# Binding a ThiS family protein with a minibinder

The target is a ThiS family protein from Chloroflexota, possibly a single domain of it.

Target sequence: MSVKVNVHYFLPHLTRDQDIVEVYGNTVDECLEQFISEYPKAREWLFREDGNLSNLVDVRVNLESSEPEGLAKPVKDGDEILLVMMISGG

The starting binder has 64 residues: SILANMIELYNLIEKEINDMKEEYEDPEEFKKEAKEFLEYLIKMIKEQGHEEFAKKVEDLKKSL

Predicted structure:
């Protein structure tokens, strides 16, 4: 079916307060790119200019860290990608 | 670093406020929406323990 992208702990403003957006993809990266295709302003919040994930966001899949795979982490139907704002990261 | 993240976040916030200012024709609607956006971020910044940075964002909100 689909993968859920949850922005509740990141920035619901990007989705006009819709906490969960359903997307399709086989990796975190594919899901986030489909999310950005629907909400283009999200790109500058999620990605640096070099194409790497922003340090301002922590990405969890079913509440577990996406590291070390990061954007390449596989996802399947019914998974939830949780985006969390990370001010203290570094 | 934490400082680099705060600078990046502040720059993104300012850009979003400027974008919102251009999106809304009614200045009072712009101010309402911008303040709600900033209040959400201030809450999140405080929850992560960054009171001084939260004050900086509060000052931005007051300047609207």
């Amino acid at each position: 079916m689909s993968v859920k992208v949850n922005v509740h702990y990141f920035l619901p403003h990007l989705t006009r307060d819709q906490d969960i957006v359903e997307v399709y993809g086989n990796t975190v990266d594919e899901c986030l790119e489909q999310f950005i295709s629907e909400y283009p302003k999200a790109r500058e919040w999620l990605f640096r200019e070099d194409g790497n994930l922003s340090n301002l966001v922590d990405v969890r899949v079913n509440l577990e860290s996406s590291e070390p795979e990061g954007l390449a982490k596989p996802v399947k139907d019914g998974d939830e990608i949780l985006l969390v704002m990370m001010i203290s990261g570094g | 670093s934490i400082l680099a993240n705060m600078i990046e976040l502040y720059n993104l916030i300012e850009k979003e406020i400027n974008d919102m200012k251009e999106e809304y024709e009614d200045p009072e609607e712009f101010k309402k929406e911008a303040k709600e956006f900033l209040e959400y971020l201030i809450k999140m910044i405080k929850e992560q323990g960054h009171e001084e940075f939260a004050k900086k964002v509060e000052d931005l909100k007051k300047s609207l």

The target's site combines a nonpolar patch (L11, W45, L56, M85, I87), a polar edge (H13, K41, E44) and exposed backbone along its C-terminal tail. Two binder helices lie against it. All structures and outcomes here are computed, and none is measured.

## 1. H50Q

Binder H50, in a loop, rests against target I87. What verdict would you give H50Q?

Favourable; predicted binding goes up, and this candidate becomes the incumbent, the design on which further changes are made. Glutamine still touches target I87, while binder N5 loses its hydrogen bond to that residue's backbone. These contacts do not explain the gain.

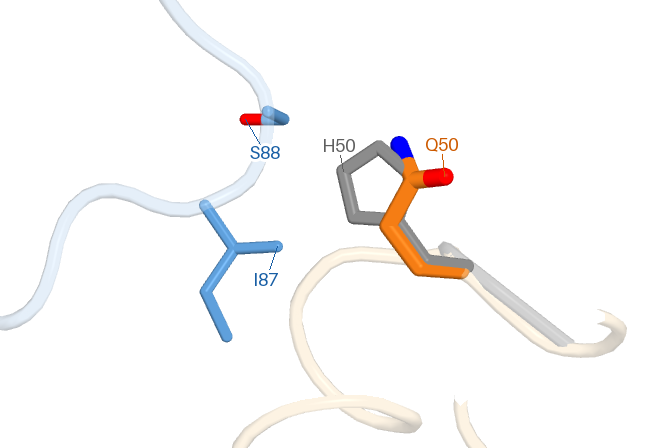
H50Q beside target I87 and S88, with the old side chain gray, the new one orange and target residues blue. Only one of the repeated predictions is pictured each time, with dashes for its possible hydrogen bonds; the text counts only contacts that most of the models share.

## 2. I2S and E8K

In helix 1, binder I2 touches target S88, and binder E8 touches target L56. Are I2S and E8K together a gain or a loss?

Seemingly a gain in predicted binding, and both are kept. Serine grazes target G89, and lysine stays against target L56. Binder D19 also no longer sits near the like-charged target E44, which may help, but neither change can be credited alone.

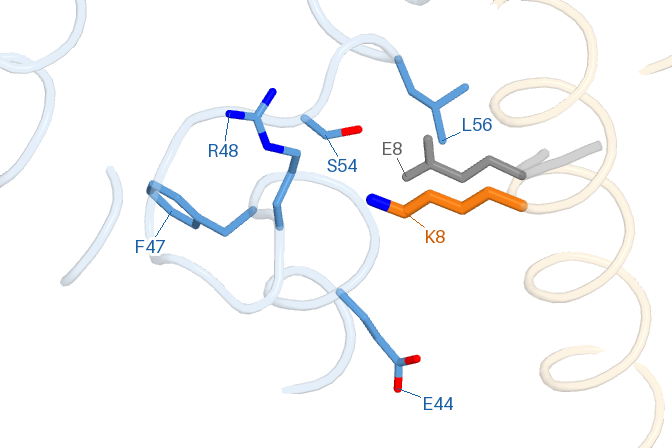
E8K among target E44, F47, R48, S54 and L56.

## 3. E16R and F37M

Binder E16 hydrogen-bonds to target H13 and forms a salt bridge with target K41, while binder F37 meets target L11, H13 and W45. What is the expected outcome of E16R with F37M?

Probably diminished binding, so the incumbent stays. The modelled pose shifts: arginine lies against target W45 and the positive K41, and methionine retains only target H13. Charge repulsion and lost aromatic packing are both plausible causes.

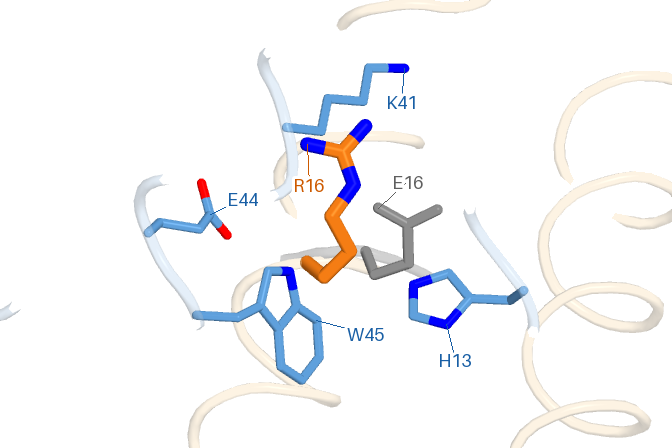
E16R near target H13, K41, E44 and W45.

## 4. Q48Y

Binder Q48, in helix 2, touches target I87 and hydrogen-bonds to the backbone of target M85 and I87. How would you judge Q48Y?

Unfavourable; predicted binding goes down, and the change is dropped. Tyrosine keeps the bond to target M85 and still touches I87, but no longer bonds to it. Binder L41 and Q50 lose contacts too, suggesting that the ring disturbs the surrounding fit.

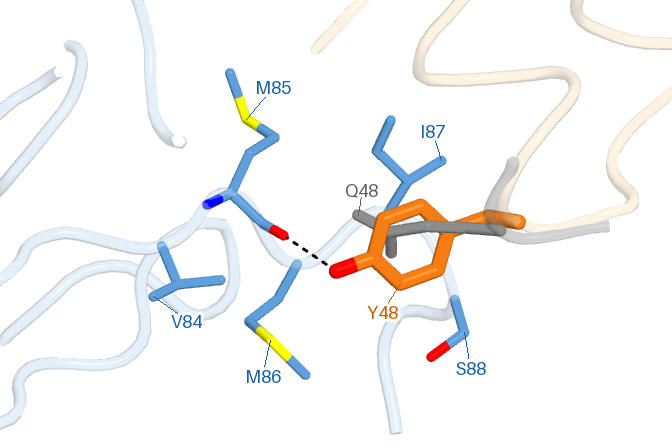
Q48Y along target V84 through S88.

## 5. E16W and L41M

Binder E16 engages target H13 and K41, and binder L41 leans on target L11. Would you call E16W with L41M a gain or a loss?

A predicted gain, and both join the incumbent. Tryptophan spreads across target H13, L14, K41 and W45, whereas methionine only brushes target L11, W45 and M85. The broad ring may more than repay the lost salt bridge, although the two changes are not separated here.

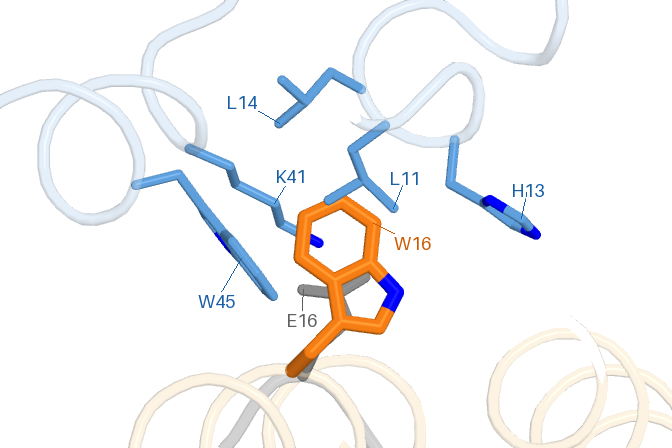
E16W among target L11, H13, L14, K41 and W45.

## 6. W16E and Y40F

Binder W16 covers target H13, L14, K41 and W45. Binder Y40 lies along target L11, P12 and H13 and bonds to the target's F10 backbone. What should we expect from W16E with Y40F?

Probably weaker binding in the model, so neither is kept. Glutamate recovers its polar contacts but gives up the ring's coverage, and phenylalanine has no hydroxyl for the backbone bond. This fits a useful role for tryptophan, though either loss could matter.

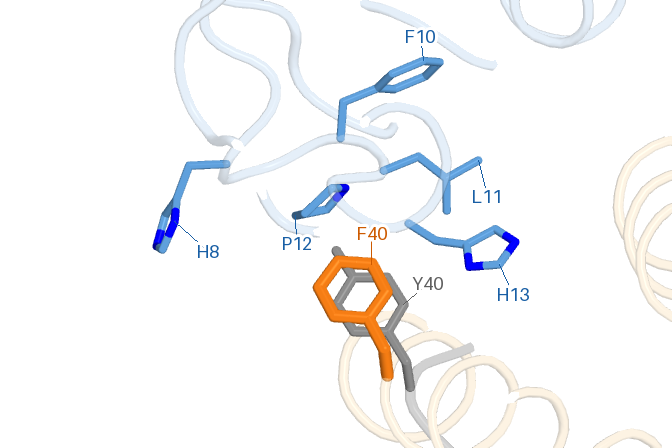
Y40F beside target H8, F10, L11, P12 and H13.

## 7. Q48G

Binder Q48 bonds to the backbone of target M85 and I87. What is your verdict on Q48G?

Neutral; predicted binding is about flat, and the incumbent remains. Glycine makes a backbone-to-backbone hydrogen bond with target G89, and binder Q50 bonds to the backbone of target S88. These new links may offset the lost bonds and the reduced packing around target I87.

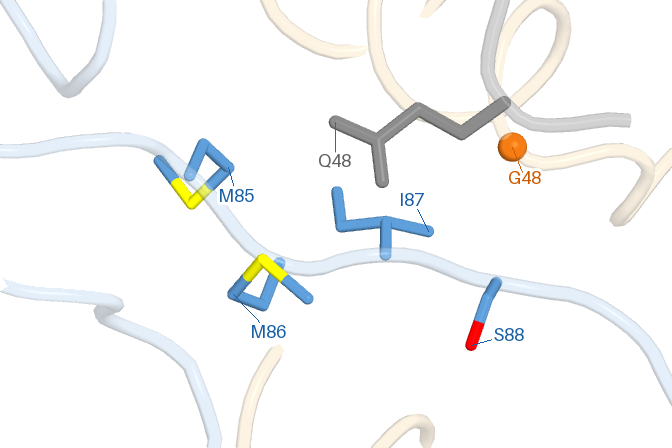
Q48G beside target M85, M86, I87 and S88.

## 8. D19E and E36D

Binder D19 scarcely reaches target K41, and binder E36 hydrogen-bonds to target H13. Do D19E and E36D amount to a gain or a loss?

Seemingly a loss in computed binding, and the pair is set aside. The longer binder E19 forms a salt bridge with target K41, but the shorter binder D36 has no lasting target contact. The bond to histidine may be worth more than another charge pair.

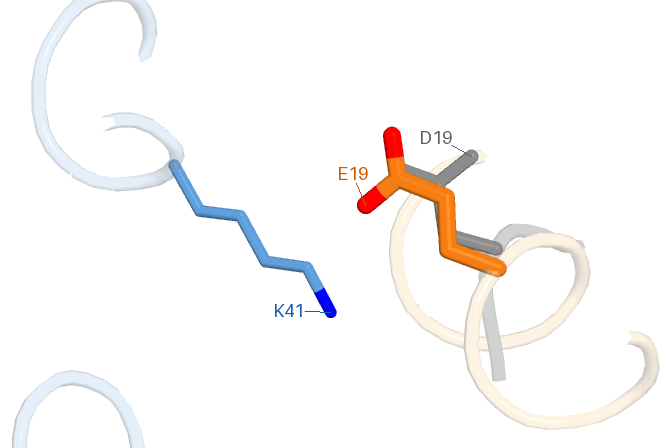
D19E next to target K41.

## 9. L9Y

Binder L9, in helix 1, sits among target W45, L56 and I87. What outcome is expected for L9Y?

Greatly diminished binding is predicted, so leucine stays. Tyrosine keeps those neighbours, adds target M85 and M86, and bonds to the backbone of target L56 and M86. However, binder M6 and Q50 leave target I87, and binder F37 leaves target W45. The larger, more polar side chain probably makes its contacts at the expense of the wider interface.

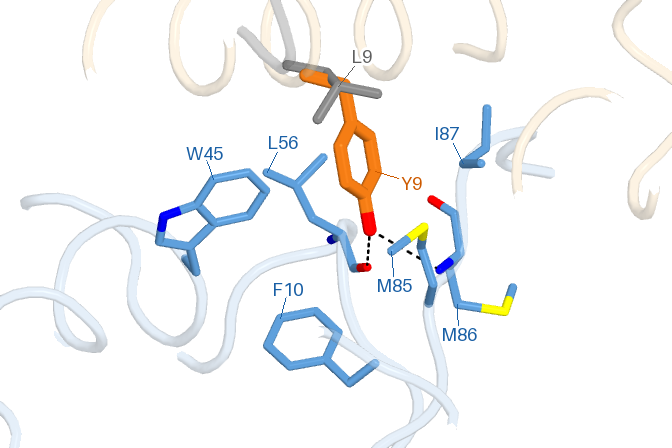
L9Y among target F10, W45, L56, M85, M86 and I87.

## 10. S2T and Y40R

Binder S2 now bonds to the backbone of target G89, while binder Y40 engages target F10 through H13. What verdict do S2T and Y40R earn?

Strongly unfavourable; predicted binding falls sharply, and both are discarded. Threonine preserves the bond and touches target S88, but arginine only skims target H13, and binder M6 loses target I87. Lost packing is a plausible cause, though the blame cannot be divided.

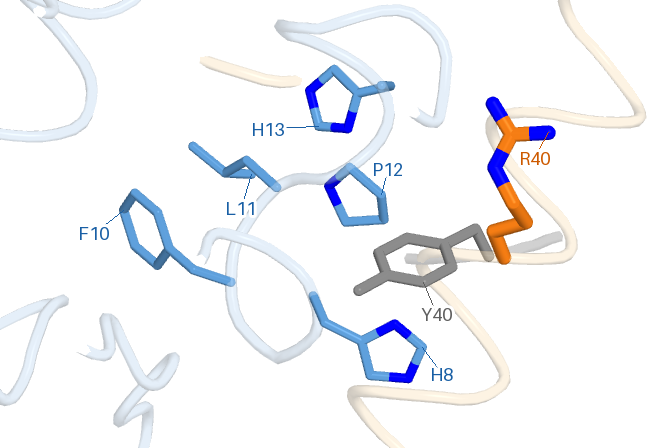
Y40R beside target H8, F10, L11, P12 and H13.

## 11. S2Y and N5Y

Binder S2 bonds to target G89, and binder N5 lightly contacts target N55 and L56. In your view, is S2Y with N5Y a gain or a loss?

A loss, by prediction, leaving the incumbent in place. Binder Y2 touches target G89 without the hydrogen bond. Binder Y5 meets target N55, L56, I87 and G89 and bonds to the target's M86 backbone. Losing serine's bond may contribute, but the added contacts offer no clear explanation.

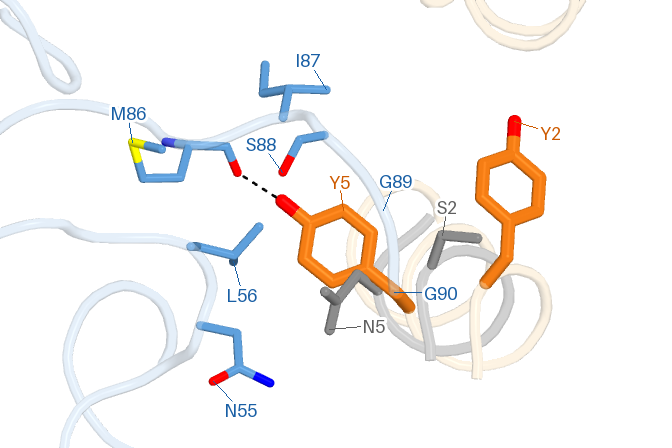
S2Y and N5Y near target N55, L56 and M86 through G90.

## 12. E36H and F37T

In helix 2, binder E36 bonds to target H13, and binder F37 nestles against target L11, H13 and W45. What is the likely result of E36H with F37T?

Probably much weaker binding, as modelled, so neither carries forward. The new histidine finds no stable target partner, and threonine reaches only target H13. Binder W16 and Y40 also lose contacts, hinting that this pair of positions supports neighbouring interactions.

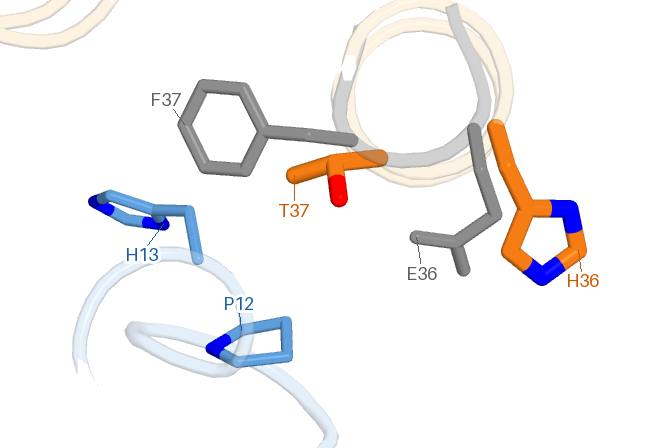
E36H and F37T near target P12 and H13, with the old binder laid onto the new pose.

## 13. Q48E

Binder Q48 offers its amide to the backbone of target M85 and I87. How would you rate Q48E?

Unfavourable; computed binding goes down, and glutamine is retained. Glutamate still touches target I87 but loses the backbone bonds, and binder Q50 slips off I87. A carboxylate cannot donate hydrogen bonds, and unlike glycine it brings no replacements, which likely explains the difference.

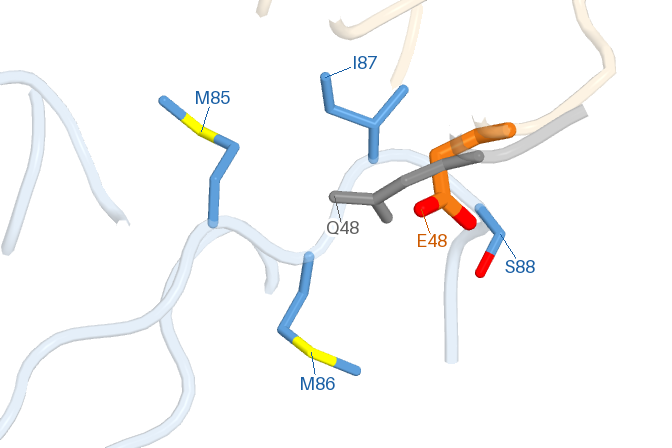
Q48E beside target M85, M86, I87 and S88.

## 14. W16Y and Y40K

Binder W16 spans target H13, L14, K41 and W45, and binder Y40 follows target F10 through H13. Is W16Y with Y40K a gain or a loss?

Seemingly neither; the prediction is a wash, and the incumbent holds. The new tyrosine touches target H13 and W45 and hydrogen-bonds to H13, while lysine keeps only target H13. New bonds from binder K8 to target S54 and binder E33 to target H13 may compensate for the reduced packing.

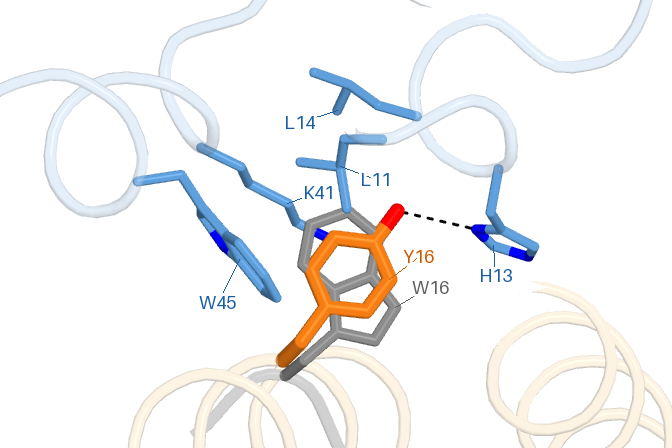
W16Y among target L11, H13, L14, K41 and W45.

## 15. E36Q and Q50S

Binder E36 bonds to target H13, and binder Q50 rests on target I87. What do you expect of E36Q with Q50S?

Probably diminished binding in the model, so both are dropped. Neither new residue holds a consistent target contact. Those losses appear to outweigh a new bond from binder Q48 to the backbone of target S88.

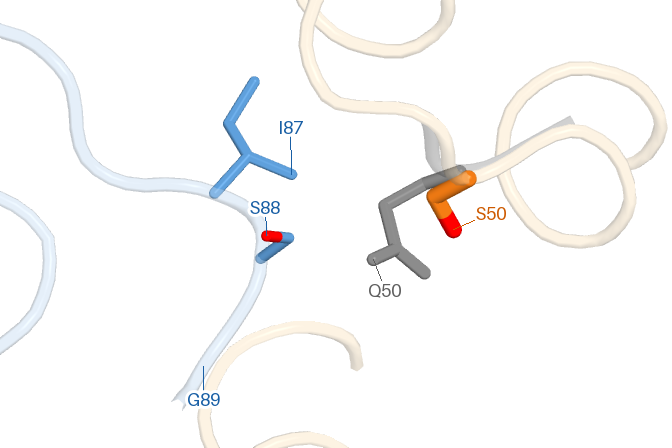
Q50S near target I87, S88 and G89.

## 16. S2A and Q50D

Binder S2 and Q50 hold the target's tail at G89 and I87, respectively. What verdict would you give S2A with Q50D?

Unfavourable; predicted binding declines, and the incumbent is unchanged. Neither replacement keeps hold of the target, and binder M6 loses target I87. Alanine lacks a hydroxyl, and aspartate is short and charged, so either could loosen the tail.

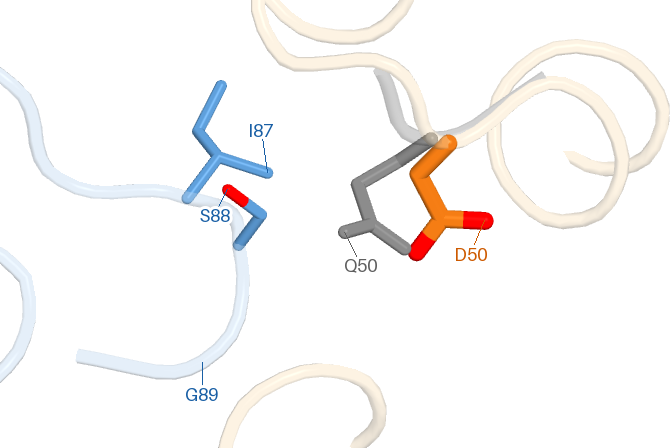
Q50D near target I87, S88 and G89.

## What does this target want from a binder?

The best design is candidate 5, carrying I2S, E8K, E16W, L41M and H50Q. It is predicted to bind far better than the start, and its interface is modelled with confidence.

Final sequence: SSLANMIKLYNLIEKWINDMKEEYEDPEEFKKEAKEFLEYMIKMIKEQGQEEFAKKVEDLKKSL

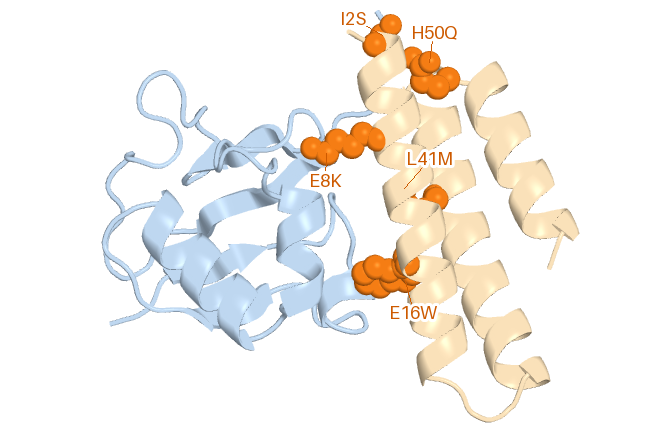
The final complex, with the target pale blue, the binder pale orange and side chains that differ from the start as orange spheres.

The predictions favour a closely fitted nonpolar centre, with binder M6, L9, L12, F37, M44 and I45 covering the patch around target W45 and I87. Leucine suits binder position 9 far better than tyrosine. Near target H13, the favoured binder has aromatic residues at 16 and 37, glutamate at 36 and tyrosine at 40. That evidence comes from paired changes, and lysine at 40 is tolerated alongside tyrosine at 16.

Along the target's tail, the predictions favour neutral polar binder residues: serine at 2 and glutamine at 48 and 50, with glycine tolerated at 48. At the edge, binder K15 and E23 complement target E44 and K41.

The predictions argue against tyrosine at binder positions 9 or 48 and glutamate at 48. Less directly, they discourage arginine near target K41, smaller residues at binder 37 and losing binder E36's bond to target H13. Extra contacts at one position appear to be a poor trade when they displace the packing around it.